The target is a NUDIX hydrolase from Streptococcus: MANNDFRHERNKTVFGVRGSAIIIENNQLLTYYNEEKKTYYLPGGAIEIGESTKEAIKREVMEELGIACQVSDLLFVVENEFSLSKKNFHNIEFHYAVTLLESAPNDIFEDGNLPIKWLAINDLASYNLNPGFLKEALLHPQTTLQHIVNLNKKQ

The starting nanobody, numbered sequentially along its chain: EVQLVESGGGLVQPGGSLRLSCAASGFTISDYLIAWFRQAPGKEREGVSGIDDLYDNTYYADSVKGRFTISSDNAKNTVYLQMNSLRPEDTAVYYCARGRPPRRNALRPSIYDYWGKGTLVTVSS

Folding the sequences together gives this model.
């Protein structure tokens, strides 16, 4: 009940561990669309202290979709730096292959403004999908775990 | 000790405005999803609006989009709900709640672990 997220802030940088669910059905990736930011995101969230990454993914999928799932292969481990508002983030992210045990709805709106959108894998490059590495990585899946480094660089 | 204290409720005519405040203590609001719920007499509690300040996300029920605006002031550890164009059906006790920030379904009561005592808003001519 208390927030036990594996997260800490030091010097305006937030450090954390997060998990994401890669759910692919009929060659389409399950995402959420944030209309305000015009951005697509994966299901997922912060890992809680004392929770395995697989447990966290199961919990997040149930919380966000209301659907039980099977968590299988760890596909990516990501070092992800980015900035939002006035804080910097440095996350370690675990991306798992996930299979839903019930049918998920297509393109529906829910209260809270984050409708589910299924994106064709072959068309990912045309969407503002976070994290961006997914656009290429999911087109060319590998049989081994990939380590992705996405450092925040000056523009 | 965790506390959420709502204020700003009152009687207002249809078309009027009110600003609700939720002052938090015992935790930092930017670590949580903070949301407003409301419950009218004889009705089930429903989500109104939420804010995840850490990730810059806001959430609104369809019934209040364009009329209500949620915001935060981290220096005061306070979340606000600006309610404009109020209607009689907005009459309810409004509750502030805190929960863990999911990316979706943020206005579900089950993800909130602490609730304020509420403030009454009455919209009547």

All structures and outcomes here are a model's predictions, and none has been verified by measurement.

## Trial 1: I111Q

The first swap, I111Q, replaced a residue in the binder's CDR3 loop that had no steady contact with the target. The design ranked level with the starting nanobody, which remained the template, the best design so far. Glutamine found no partner either.

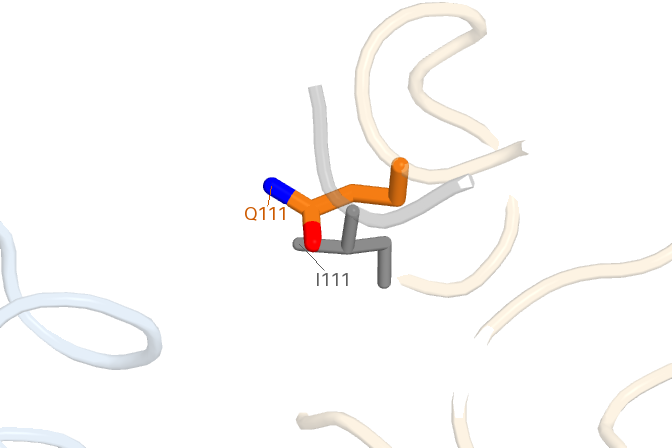
I111Q, with no target residue near enough to draw; close-ups show old side chains in gray, new ones in orange and target residues in blue. Throughout, dashed lines are the polar contacts of just the one model drawn; the text goes by what most predictions agree on, which may be fewer bonds.

## Trial 2: Y59G, N105L, L107H

In CDR2, Tyr59 packed against the target's Leu114. In CDR3, Asn105 hydrogen-bonded to the target's Glu64 backbone and Leu107 grazed its Gly112. Swapping all three ranked far worse, and the model could not place the binder reliably. Glycine left no side chain to cover Leu114, one possible cause among three.

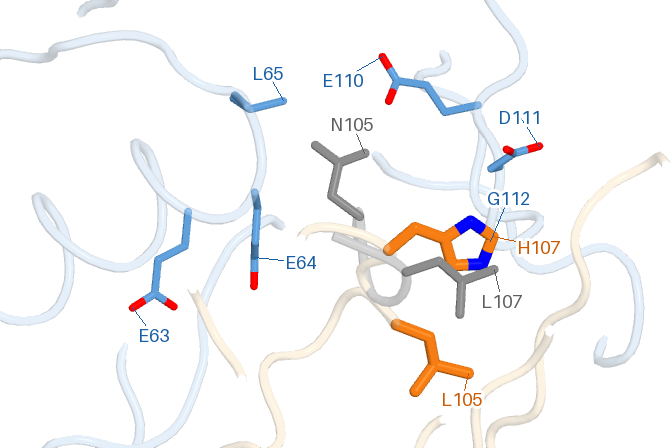
N105L and L107H overlaid on the template's pose, near target Glu63, Glu64 and Gly112.

## Trial 3: L54V, Y59H

Both swaps fell in CDR2, where Leu54 rested on the target's Arg7 and Phe89, and Tyr59 on its Leu114. The pair ranked lower. Val54 hardly reached its partners, His59 held no steady contact, and the binder's Tyr55 came off target Leu84 and Phe89. Smaller side chains probably left these hydrophobic surfaces poorly covered.

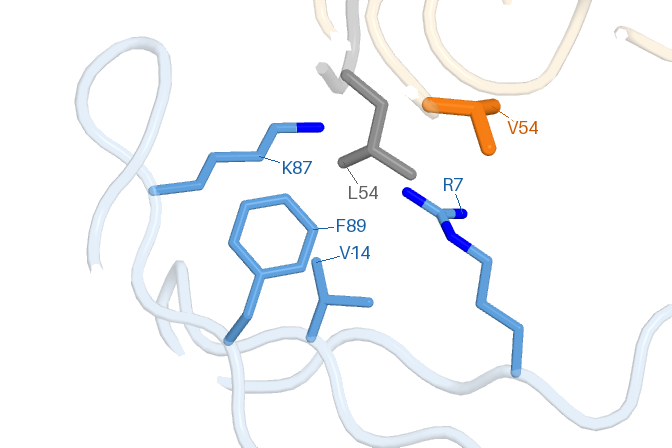
L54V beside target Arg7 and Phe89.

## Trial 4: L54F, Y55H, R100I

Next to Leu54, the binder's Tyr55 lay against target Arg18, Leu84 and Phe89, and hydrogen-bonded to Arg18. Arg100 in CDR3 formed salt bridges with target Glu48, Glu60 and Glu63. This variant ranked far lower, with no dependable pose. Isoleucine cannot pair with acids, though disturbing the CDR2 packing may have mattered as much.

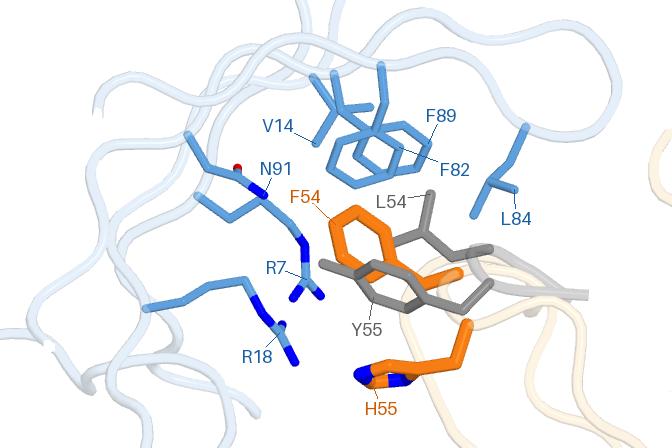
L54F and Y55H overlaid on the template's pose, near target Arg7, Arg18, Leu84 and Phe89.

## Trial 5: N105K

Lysine replaced Asn105, which hydrogen-bonded to the target's Glu64 backbone. The ranking barely moved. Lys105 gave up that bond and leaned on target Asn113, suggesting the bond was dispensable.

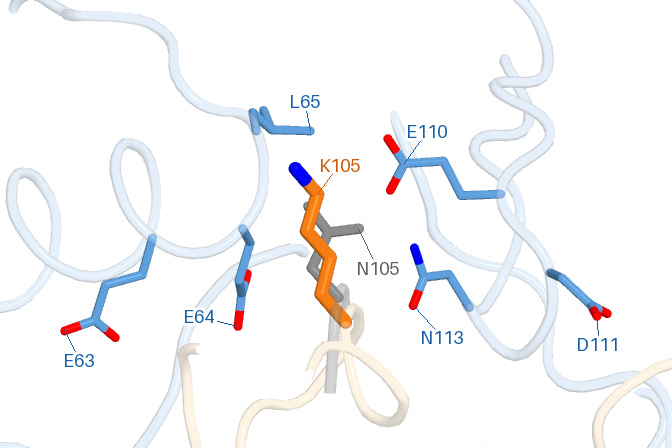
N105K near target Glu64 and Asn113.

## Trial 6: D53P, R100Y, R103Y

Asp53 in CDR2 had no steady contact, while Arg100 paired with three target glutamates. Arg103 packed on the target's Tyr32 and bonded to its Leu42 backbone. The design ranked far worse and had no convincing placement. Removing two positive charges near an acidic surface was a plausible cause, but proline could also have distorted CDR2.

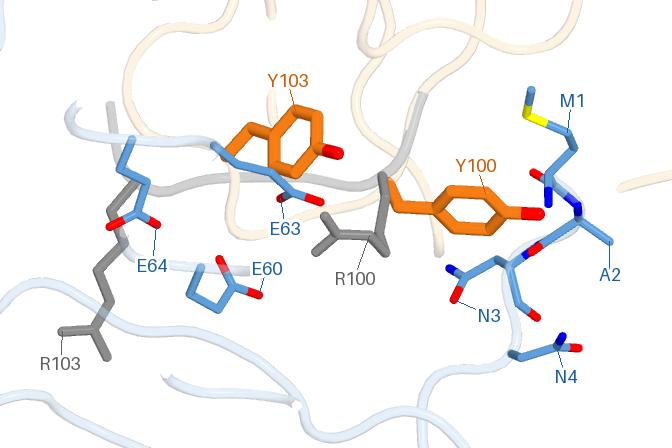
R100Y and R103Y overlaid on the template's pose, near target Glu60, Glu63 and Glu64.

## Trial 7: S30F, R108K, D113Y

Ser30 in CDR1 brushed the target's Lys87. In CDR3, Arg108 packed and hydrogen-bonded at target Glu63, and Asp113 touched target Met1 and bonded to the Ala2 backbone. Together the swaps ranked worse. Phe30 gained packing on target Ser85 and Lys87, but Lys108 and Tyr113 lost their predecessors' hydrogen bonds, and others vanished in CDR1 and CDR2. The new packing apparently did not compensate.

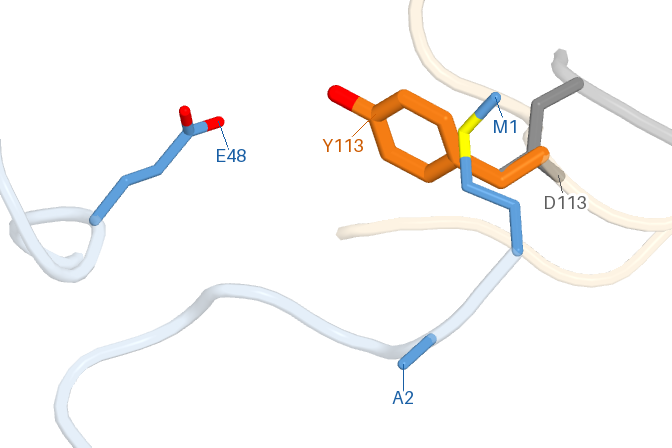
D113Y beside target Met1, Ala2 and Glu48.

## Trial 8: N105H

This time histidine took the place of Asn105, the partner of the target's Glu64 backbone. The result ranked about the same. His105 kept that bond and added others to target Glu110 and Asn113, so extra contacts did not guarantee a better design.

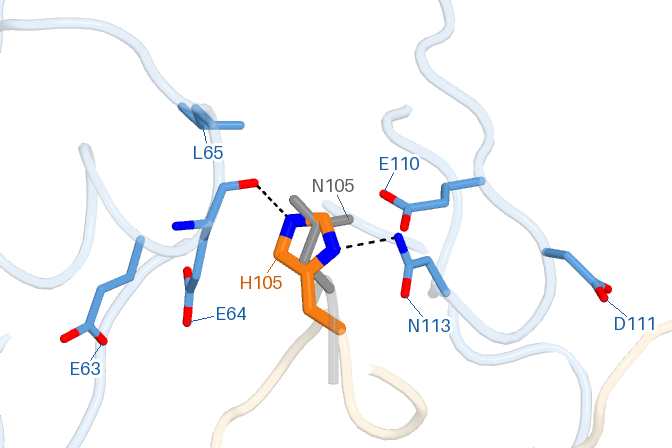
N105H near target Glu64, Glu110 and Asn113.

## Trial 9: R103M

Arg103 touched the target's Tyr32 and Leu42, and sat close to the like charge of its Arg18. With methionine there, the ranking held steady. Met103 packed against target Tyr32, Tyr41 and Leu114 and retained a backbone bond to Glu64. Hydrophobic packing and relief from repulsion may have offset the lost bond to Leu42.

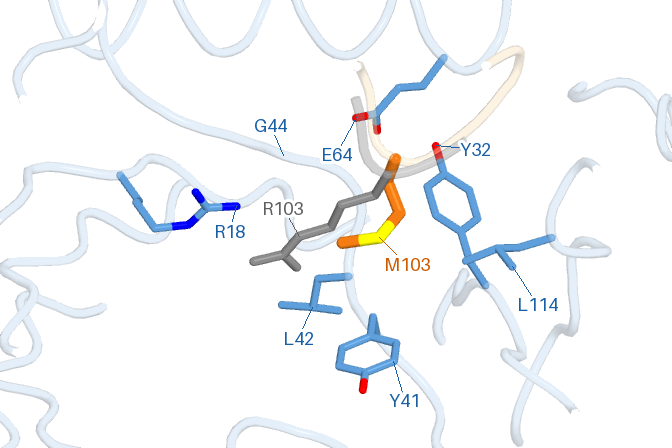
R103M among target Arg18, Tyr32, Tyr41 and Leu114.

## Trial 10: R104I, N105R, D113S

Arg104 lay on the target's Tyr32, Glu64 and Ile116 and bonded to its Glu64 and Leu114 backbones. Asn105 also bonded to Glu64, while Asp113 contacted the target's N-terminus. The variant ranked no higher or lower overall. Ile104 preserved much of the packing, Arg105 formed a salt bridge with target Glu110, and Ser113 lost contact. Gains and losses may have cancelled.

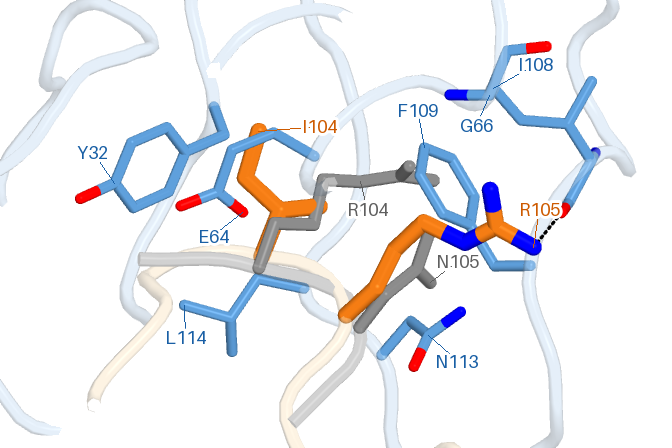
R104I and N105R near target Tyr32, Glu64, Asn113 and Leu114.

## Trial 11: Y59I, R104T, R108I

These swaps replaced Tyr59 on target Leu114, Arg104 on target Tyr32, Glu64 and Ile116, and Arg108 on target Glu63. The combination ranked lower. Ile59 shifted to target Gly112, Thr104 packed only on Tyr32 and Leu114, and the binder's Ile108 merely skimmed Asn113. The shorter side chains likely cost too much contact with the target's helical Glu63 and Glu64, or with Leu114.

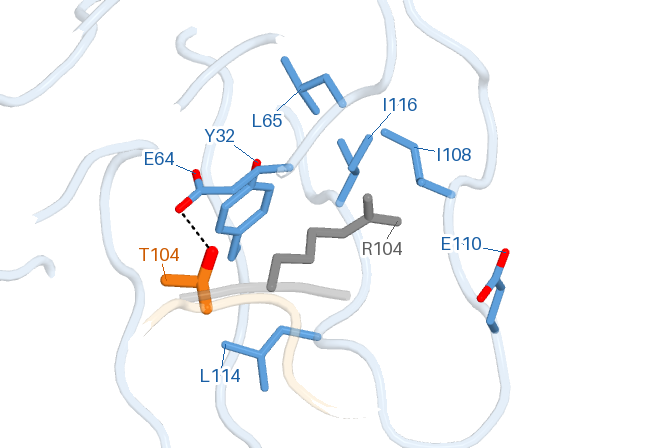
R104T near target Tyr32, Glu64, Leu114 and Ile116.

## Trial 12: P102S

Pro102 in CDR3 only grazed the target's Glu64. Serine ranked better, and this design became the template. Ser102 made just as little contact, but the binder's Arg103 gained a hydrogen bond to target Ser20, and its Asp31 a salt bridge to target Arg7. Releasing proline's backbone constraint may have let the loop settle differently.

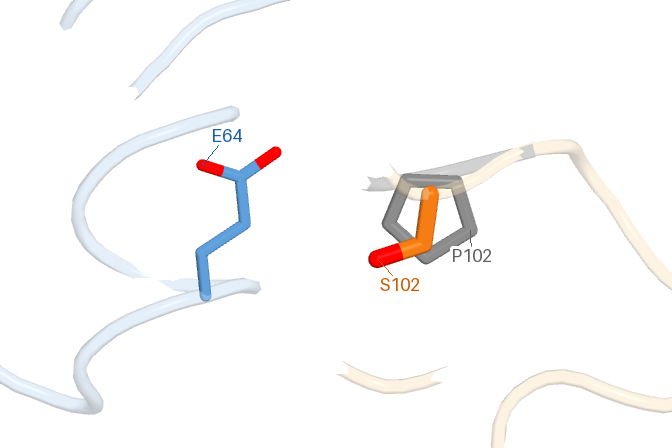
P102S beside target Glu64.

## Trial 13: S30D, I111Q

Ser30 lightly touched the target's Lys87, and Ile111 still had no steady partner. The double swap ranked higher and was carried forward. Asp30 formed a salt bridge with Lys87, despite the nearby negative charge of target Glu9, while Gln111 stayed unengaged. Since I111Q alone had been neutral on the earlier template, the new charge pair was the likelier source of the gain.

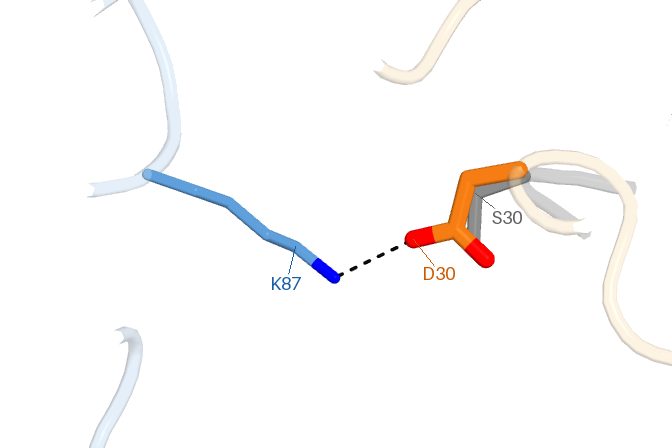
S30D beside target Lys87.

## Trial 14: A106P, Y112L

In CDR3, the backbone of Ala106 hydrogen-bonded to the target's Asn113, and Tyr112 had no steady contact. The design ranked below the template. Pro106 packed on target Glu64 without the old bond, and Leu112 made no lasting contact. The binder's Asn105 also lost its bonds to the target's Glu63 and Glu64 backbones, hinting that proline had reshaped the turn.

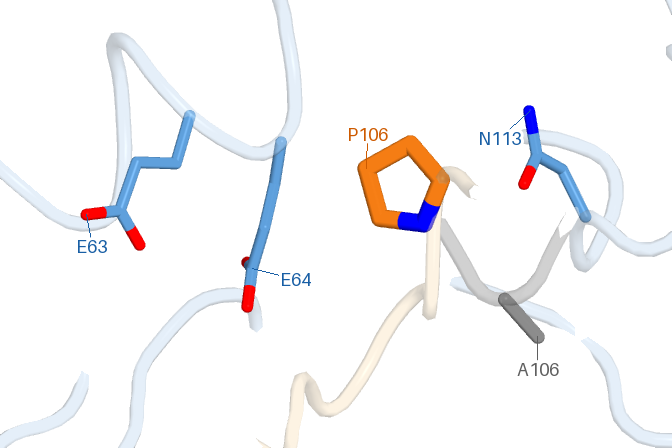
A106P near target Glu63, Glu64 and Asn113, with the old binder overlaid on the new pose.

## Trial 15: N105G, A106P, Y112L

The same two swaps were joined by N105G, which removed the asparagine bonded to the target's Glu63 and Glu64 backbones. This version ranked better than the template and replaced it. Gly105 made little contact, Pro106 now rested on target Gly112, and the binder's Gln111 reached the target's Glu63 backbone.

Only the glycine separated this design from the previous trial, so it made the difference in this setting. Glycine allows backbone angles that other residues resist, and it probably helped the loop accommodate the rigid proline.

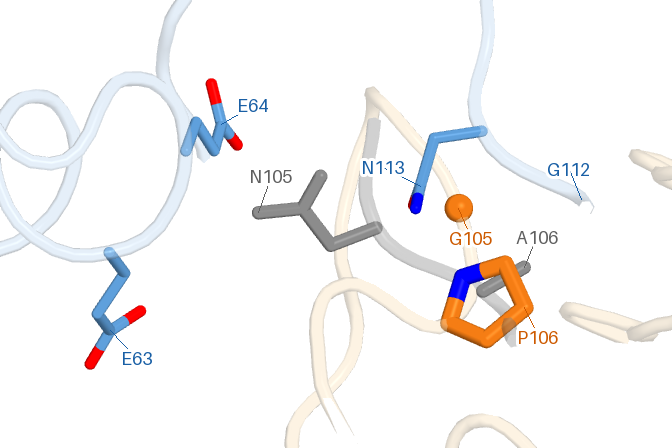
N105G and A106P near target Glu63, Glu64, Gly112 and Asn113.

## Trial 16: D53S, Y59K

By now the binder's Asp53 had a salt bridge with target Lys86, and Tyr59 still lay on target Leu114. Swapping both ranked far worse. Ser53 had no steady partner, and Lys59 only brushed target Gly112. Losing a charge pair and a hydrophobic contact together probably explained the drop.

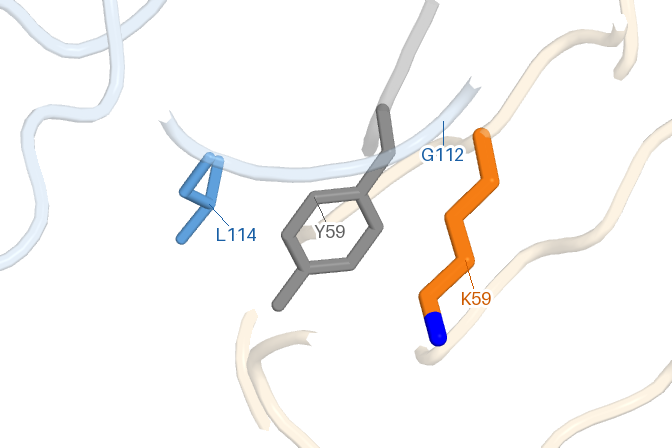
Y59K near target Gly112 and Leu114.

## What the target wants

The best design came from trial 15. It carried S30D, P102S, N105G, A106P, I111Q and Y112L, and ranked far better than the start, with a confidently predicted interface.

Its sequence: EVQLVESGGGLVQPGGSLRLSCAASGFTIDDYLIAWFRQAPGKEREGVSGIDDLYDNTYYADSVKGRFTISSDNAKNTVYLQMNSLRPEDTAVYYCARGRPSRRGPLRPSQLDYWGKGTLVTVSS

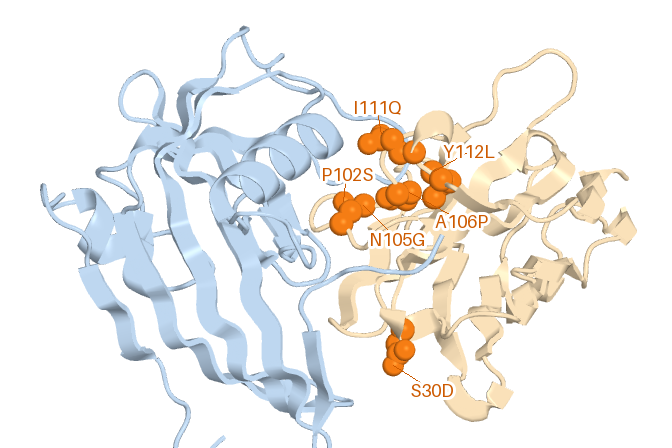
The final complex, with the target pale blue, the binder pale orange and side chains that differ from the start as orange spheres.

The predictions favored matching charges. The binder's Asp30, Asp31 and Asp53 paired with target Lys87, Arg7 and Lys86, while its Arg100 met the acidic cluster of Asp5, Glu48, Glu60 and Glu63.

They also favored substantial hydrophobic side chains in CDR2: Leu54 and Tyr55 around the target's Phe89, and Tyr59 on its Leu114. In CDR3, Arg103 and Arg104 packed on the target's Tyr32 and bonded to its backbone, although methionine at 103 and, alongside other swaps, isoleucine at 104 were tolerated. Nearby, loop shape seemed to matter more than added contacts, with Ser102 and the Gly105–Pro106 pair preferred.

The predictions argued against the Pro106 and Leu112 combination without Gly105, and against replacing Asp53, Leu54, Tyr55, Tyr59, Arg100 or Arg108. Every design that changed one of those six ranked lower, but always with other swaps present, so their individual importance remained an inference.